# Nanobody design against a bacterial CheW-like domain-containing protein

Target, a bacterial CheW-like domain-containing protein: MEYFTFKANERYFGVEAQFVHRVLEGMPIARVPLVPACYLGLIYYRGDLFDVIDAANLLSSGAKSLNRKDARIVLFKWNQRKLALVPDEIIGLVWFDNIKGDGTVYSHNNFSVRIITPNAVWDSLLELSYGRPSKV

Starting nanobody, numbered sequentially along the chain: QVQLVESGGALVQPGGSLRLSCAASGFTEEVDLTRWYRQAPGKEREWVAGMLNVELLTSYEDSVKGRFTISRDDARNTVYLQMNSLKPEDTAVYYCNVRGDTEYWGQGTQVTVSS

The two are predicted to dock like this:
Amino acid sequence: MEYFTFKANERYFGVEAQFVHRVLEGMPIARVPLVPACYLGLIYYRGDLFDVIDAANLLSSGAKSLNRKDARIVLFKWNQRKLALVPDEIIGLVWFDNIKGDGTVYSHNNFSVRIITPNAVWDSLLELSYGRPSKV
Amino acid sequence: QVQLVESGGALVQPGGSLRLSCAASGFTEEVDLTRWYRQAPGKEREWVAGMLNVELLTSYEDSVKGRFTISRDDARNTVYLQMNSLKPEDTAVYYCNVRGDTEYWGQGTQVTVSS
């Protein structure tokens, strides 16, 4: 199946392309006070409000300042949930044919690509903001 | 009333070239993923090529890589599949597929590669 692949710090990640709703460019992000370092703010897109997360900060223990006008913002929608990630770099669209699931690692062009799900990202954010989720 | 209409399917000799078109109309939403699938007689439908429209990122099934190219003409709201160095095993009905909030399929166009 198709995977959207991106770089965050020195690591490569893949998300099933079916969860990618849009890729936006140059969209301004509304800042929100008193939030975790990975939380960049909010974006409104066609009736939907998306929390915008720095992928490097969340997934790779790195911090990356958002480029205001040239930032690529990847919008995800799944199971009535919405989230946006800002990667350091979009790598490409790749077809992986083998075992699926969060945490699976594939070799592609001499890179190790770690598969992640939007749910795993969401759960990580809930853990930072409210501690461990009381309900999955 | 979203419509996808494939065209350009034909009978062609091995080693020949063909360009398929997928004309899209009636869309009120942005389309993120565009794909080509094919179905040979007696086989399941298989993925051939995909494109993430905003970034123009492309990916191809291994057997068509280097021979097929997916592209887009925004002015005509049309997606193409350029097929070069065609082989008999490329014989199939080719379907265009697009995804935004909803997934849409065309009706298909027949490609036959035969001497």

Every structure and binding outcome here is predicted by computation, and none is measured.

## Round 1: L33W

The nanobody's L33, in CDR1, rests against target A17. The computed result for L33W is weaker binding. No reliable pose emerges, perhaps because tryptophan's double ring is too bulky here. The starting sequence remains the working design.

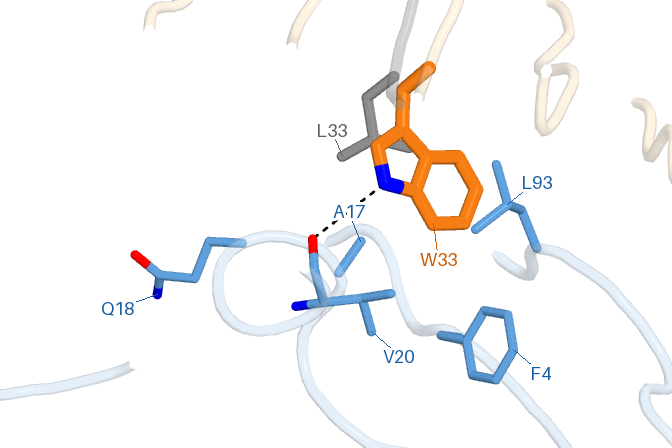
L33W near target A17, Q18 and L93, with the old side chain gray, the new one orange and target residues blue. Dashes in these pictures mark polar contacts in a single prediction; some don't hold up in repeat predictions, and the text doesn't count them.

## Round 2: G50Y

G50, in CDR2, only grazes target E2 and L93. With G50Y, predicted binding goes down sharply. The complex has no dependable arrangement, suggesting that the gap above glycine cannot hold a ring.

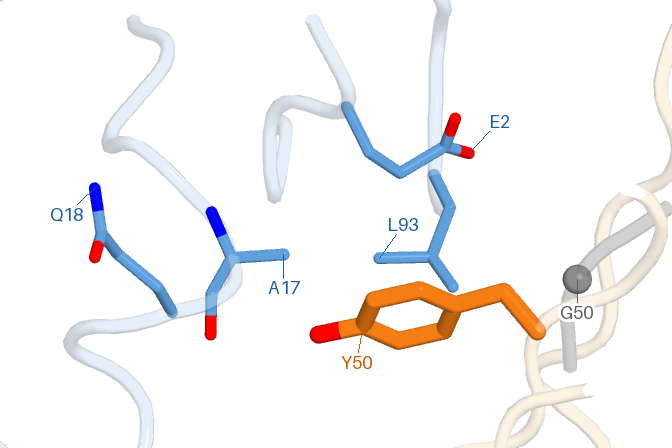
G50Y with target E2, A17, Q18 and L93.

## Round 3: L57G

L57, in CDR2, lies against target strand residues F4 and G92. L57G pushes modelled binding far downward. No convincing pose remains, probably because glycine removes the hydrophobic cover for this patch and loosens the loop.

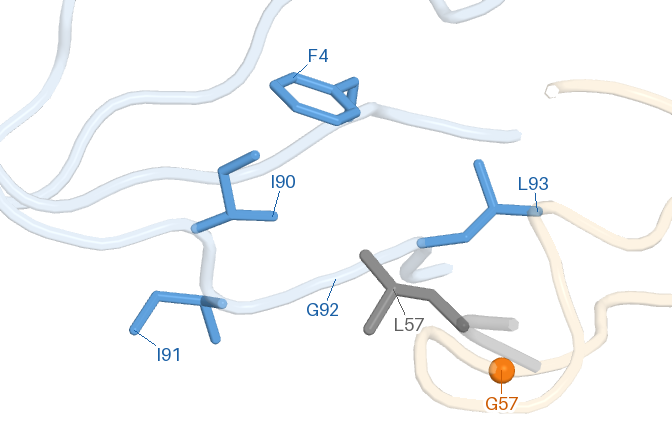
L57G with target F4, G92 and L93.

## Round 4: D32K

D32, in CDR1, forms a salt bridge with target R22. D32K is predicted to be strongly affinity-enhancing. The lysine hydrogen-bonds to the backbone of target Q18, and the nanobody's L33 now also meets Q18. Reaching this short helix seems worth more than the old salt bridge, perhaps because E30 still pairs with target R22. D32K enters the working design.

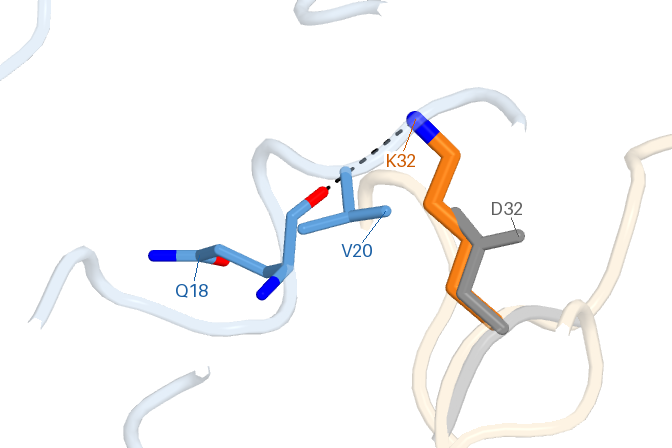
D32K with target Q18 and V20, the old binder laid onto the new pose.

## Round 5: R99Q

R99, in CDR3, leans on target Q18 and hydrogen-bonds to it. For predicted binding, R99Q is neutral. Glutamine gives up the packing but keeps the hydrogen bond, so the positive charge looks dispensable. The working design retains R99.

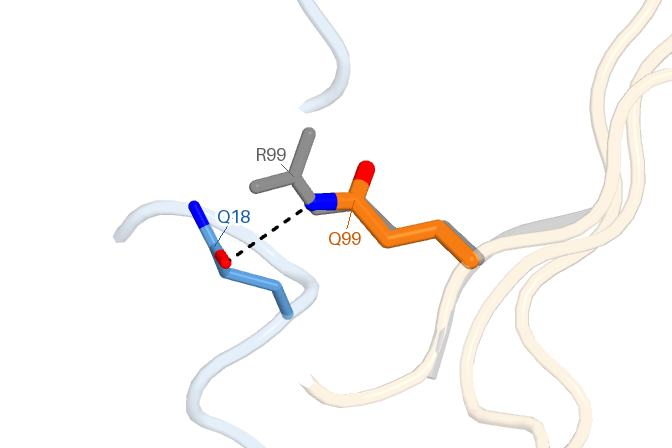
R99Q beside target Q18.

## Round 6: G50S+S59D

G50 has only glancing contact with target E2 and L93, while S59, also in CDR2, sits against L93 and hydrogen-bonds to its backbone. The predicted binding outlook for G50S+S59D is positive.

S50 nestles against target E2 and hydrogen-bonds to it, while framework residue W47 loses its own bond to E2. D59 lies along target L93 and V94 and hydrogen-bonds to the backbone of W95, and the nanobody's K32 gains packing against target Q18. Small polar groups appear to suit these strands, though neither replacement can be credited alone. Both join the working design.

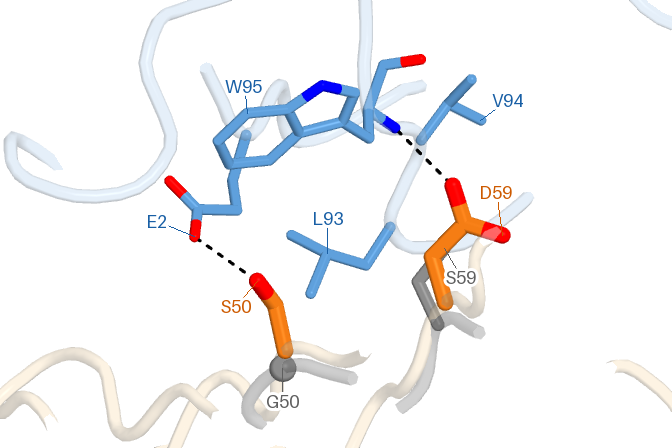
G50S+S59D with target E2, L93, V94 and W95.

## Round 7: E30W+S50W

E30, in CDR1, forms a salt bridge with target R22, and S50 hydrogen-bonds to target E2. Computed binding for E30W+S50W is much weaker, and no trustworthy pose is found. Crowding at position 50 would echo G50Y, but the removal of E30's charge could also be responsible.

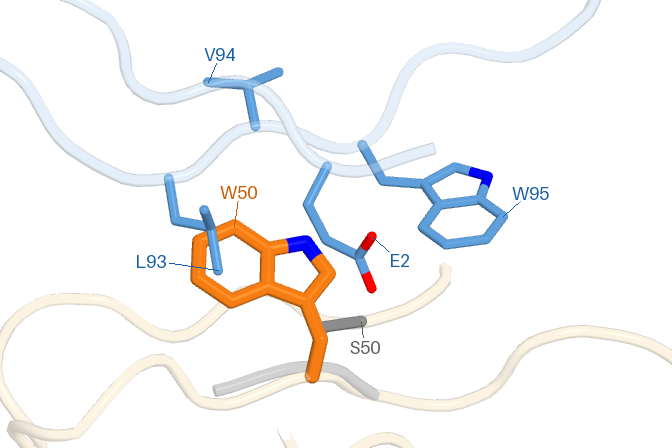
S50W with target E2, L93, V94 and W95, the variant laid onto the earlier design's pose.

## Round 8: D59K+G100S

D59 touches target L93 and V94 and bonds to the W95 backbone, while G100, in CDR3, skims target Q18. With D59K+G100S, predicted binding falls steeply.

K59 keeps only the L93 contact, and S100 still hardly reaches Q18. The nanobody's K32 also slips off target Q18, and its framework Y37 off target W95. Lysine's side chain cannot accept a backbone hydrogen bond as aspartate can, making it the likelier cause, although the replacements are not tested separately.

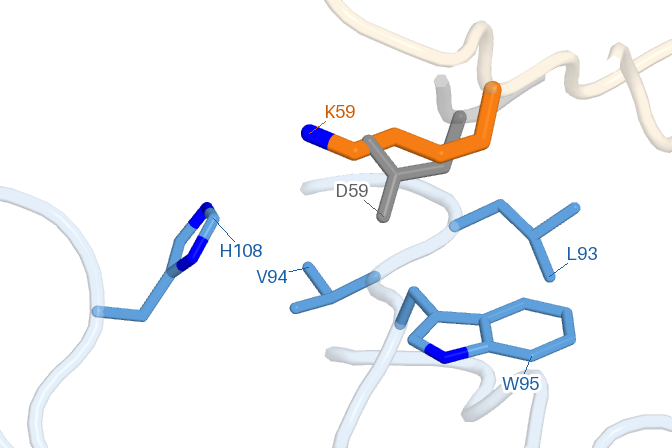
D59K with target L93, V94, W95 and H108.

## Round 9: R99Q

R99 still hydrogen-bonds to target Q18, now in a design carrying S50 and D59. R99Q moves modelled binding essentially nowhere. Glutamine again preserves the bond. The nanobody's Y37 loses touch with target W95 at no evident cost, so that contact seems minor. R99 stays.

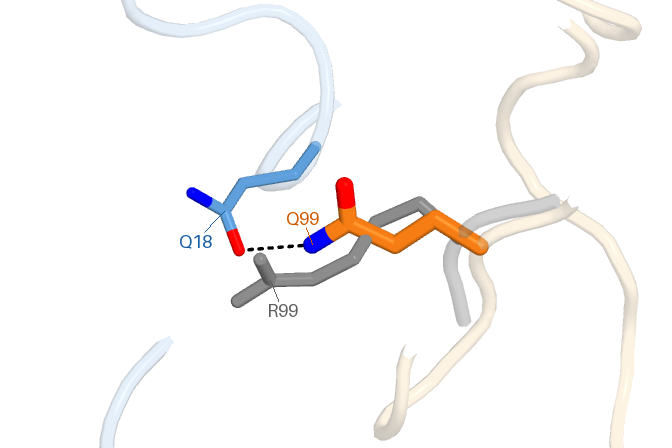
R99Q next to target Q18.

## Round 10: R99T

The same arginine, R99, reaches from CDR3 to bond with target Q18. R99T is predicted to be strongly affinity-reducing. Threonine makes no lasting contact with the target, and the nanobody's Y37 again leaves target W95. Since glutamine is tolerated, the likely requirement is a polar side chain long enough to reach Q18.

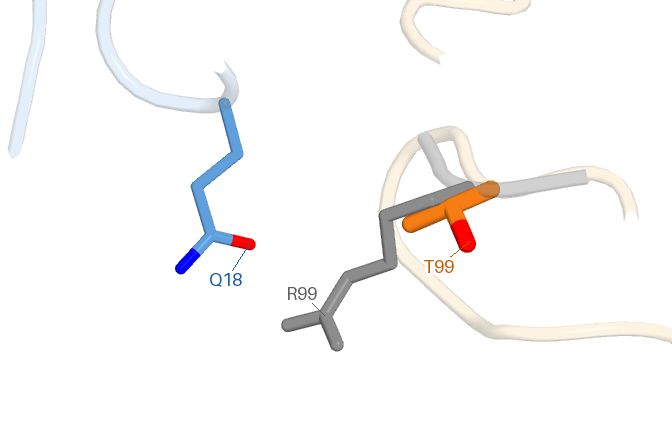
R99T with target Q18.

## Round 11: L33I

In the working design, L33 fits against target E2, A17 and Q18. For computed binding, L33I is neutral. Isoleucine keeps the same partners, presumably because it matches leucine in size and hydrophobicity, although the Y37 contact with target W95 drops away. L33 is kept.

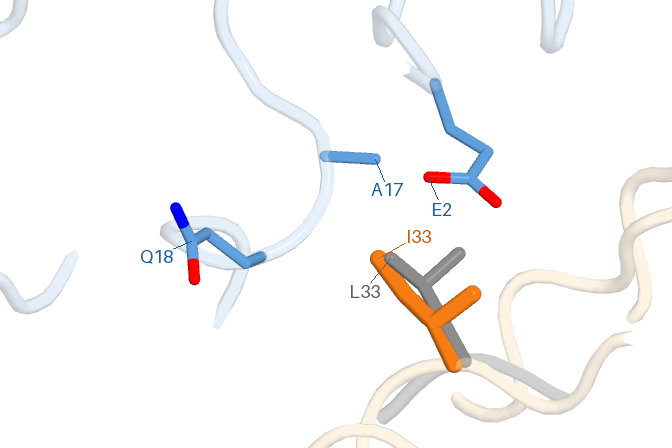
L33I with target E2, A17 and Q18.

## Round 12: R35N

R35, in CDR1, lies against target E2 and forms a salt bridge with it. The modelled binding outlook for R35N is negative.

Short, uncharged asparagine scarcely reaches E2, and the surrounding contacts shift. The nanobody's K32 moves from target Q18 to H21, its L52 moves from A17 to F4, and its V54 gains V23, while R99 loses its bond to Q18. The salt bridge may therefore help hold the whole nanobody in register.

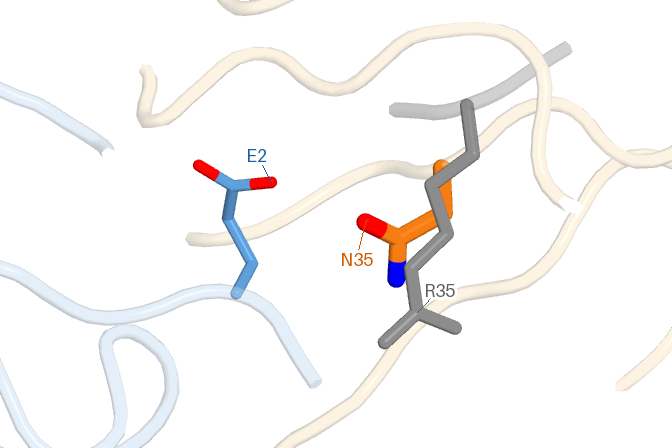
R35N beside target E2.

## Round 13: E30R

E30 pairs its negative charge with target R22. The calculation for E30R gives much weaker binding. The new arginine sits close to R22, so attraction probably turns into repulsion. The Y37 contact with target W95 also disappears, but it does so in neutral rounds too.

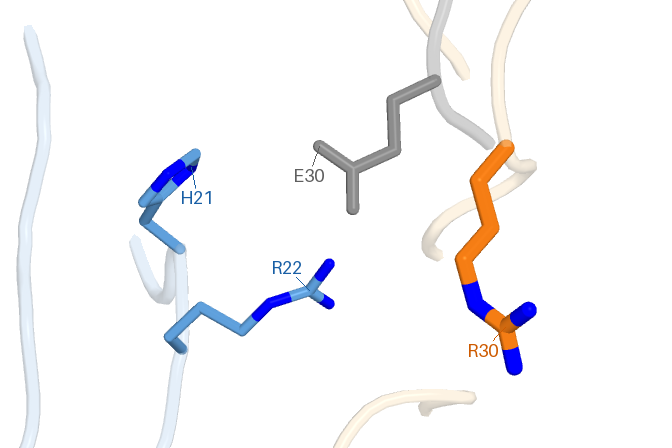
E30R with target H21 and R22.

## Round 14: E55Y

E55, in CDR2, rests on target V23 and forms a salt bridge with R72, in a target loop. With E55Y, predicted binding stays put.

Tyrosine keeps V23, adds I90 and hydrogen-bonds to R72. Nearby, the nanobody's L52 gains target F4 and its V54 loses target R22. The added packing plausibly offsets the lost charge pair. The working design keeps E55.

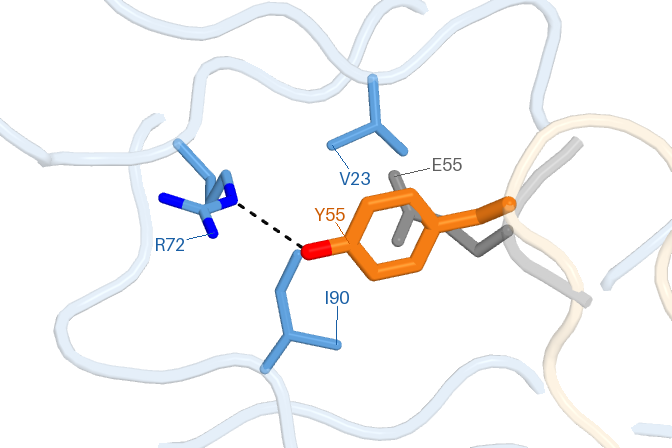
E55Y with target V23, R72 and I90.

## Round 15: L33F

L33 occupies the space between target E2, A17 and Q18. L33F drives modelled binding steeply downward. Phenylalanine touches the same residues and only the contact of the nanobody's D59 with target V94 is lost, so the contacts hardly explain the drop. Taken with L33W and L33I, the result suggests a site that suits aliphatic side chains better than rings.

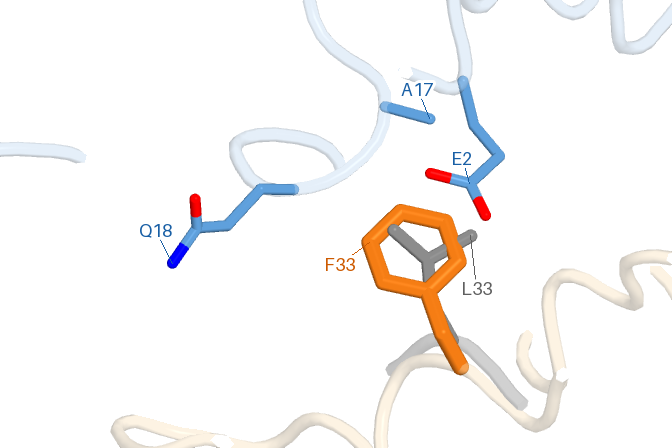
L33F with target E2, A17 and Q18.

## Round 16: S50T

S50 sits against target E2 and hydrogen-bonds to it. S50T is predicted to be affinity-reducing. Threonine keeps those interactions and adds target L93, but the nanobody's L33 loses target E2 and A17, and its K32 loses Q18. Even an extra methyl group may wedge CDR1 away, consistent with the poor results for larger residues here.

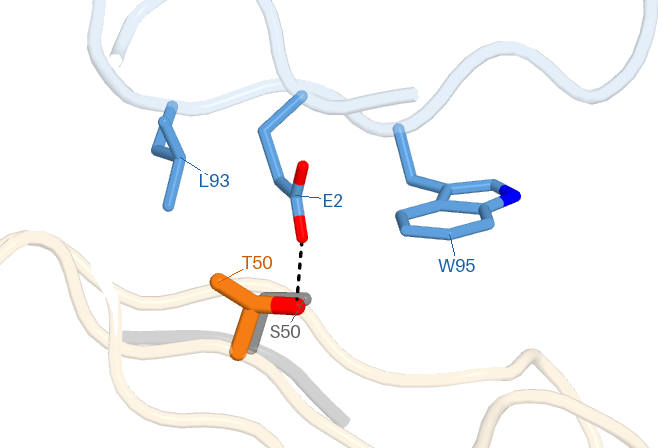
S50T with target E2, L93 and W95.

## Round 17: L52N+E55D

L52, in CDR2, touches target A17 and L93, while E55 meets target V23 and pairs with R72. For predicted binding, L52N+E55D is severely detrimental, leaving no credible pose. Asparagine puts a polar group on a hydrophobic patch, and aspartate may be too short to reach R72. Either or both could be the cause.

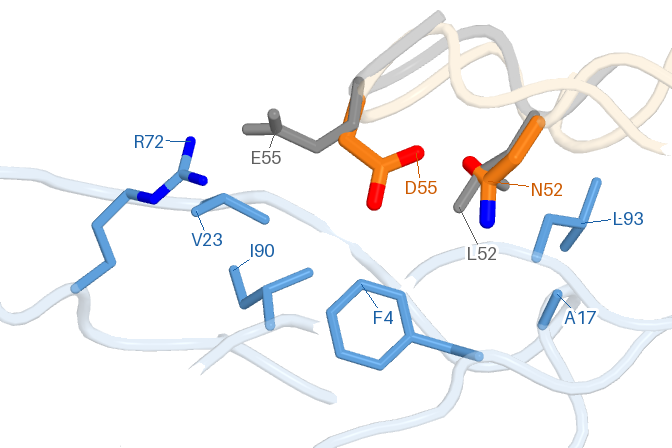
L52N+E55D with target A17, V23, R72 and L93, the variant laid onto the earlier design's pose.

## The final design: D32K+G50S+S59D

The best design is the one from round 6. Its interface is modelled with confidence, and its predicted binding is far stronger than that of the starting nanobody.

Final sequence: QVQLVESGGALVQPGGSLRLSCAASGFTEEVKLTRWYRQAPGKEREWVASMLNVELLTDYEDSVKGRFTISRDDARNTVYLQMNSLKPEDTAVYYCNVRGDTEYWGQGTQVTVSS

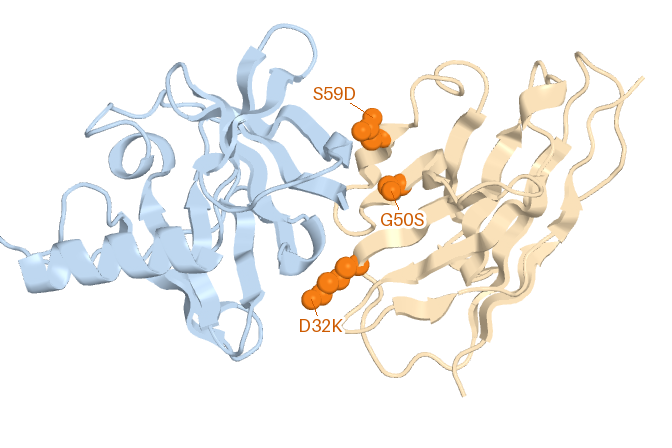
The final complex, with the target pale blue, the nanobody pale orange and the side chains at D32K, G50S and S59D as orange spheres.

## What this target wants from a binder

The predictions favor complementary charges, with an acid at nanobody position 30 facing target R22 and arginine at 35 facing target E2. Around target A17 and Q18, they favor lysine at 32, leucine or isoleucine at 33, and a long polar residue such as arginine or glutamine at 99.

Along the target strand from G92 to W95, they favor leucine at nanobody position 57, which also covers target F4, and the pairing of serine at 50 with aspartate at 59. Leucine at 52 is worth keeping, though it is never changed alone. Position 55 accepts glutamate or tyrosine, both of which reach target V23 and R72.

On the nanobody, the predictions argue against rings at 33, anything larger than serine at 50, positive charge at 30 and probably 59, and shortened side chains at 35, 57 or 99 that no longer reach the target.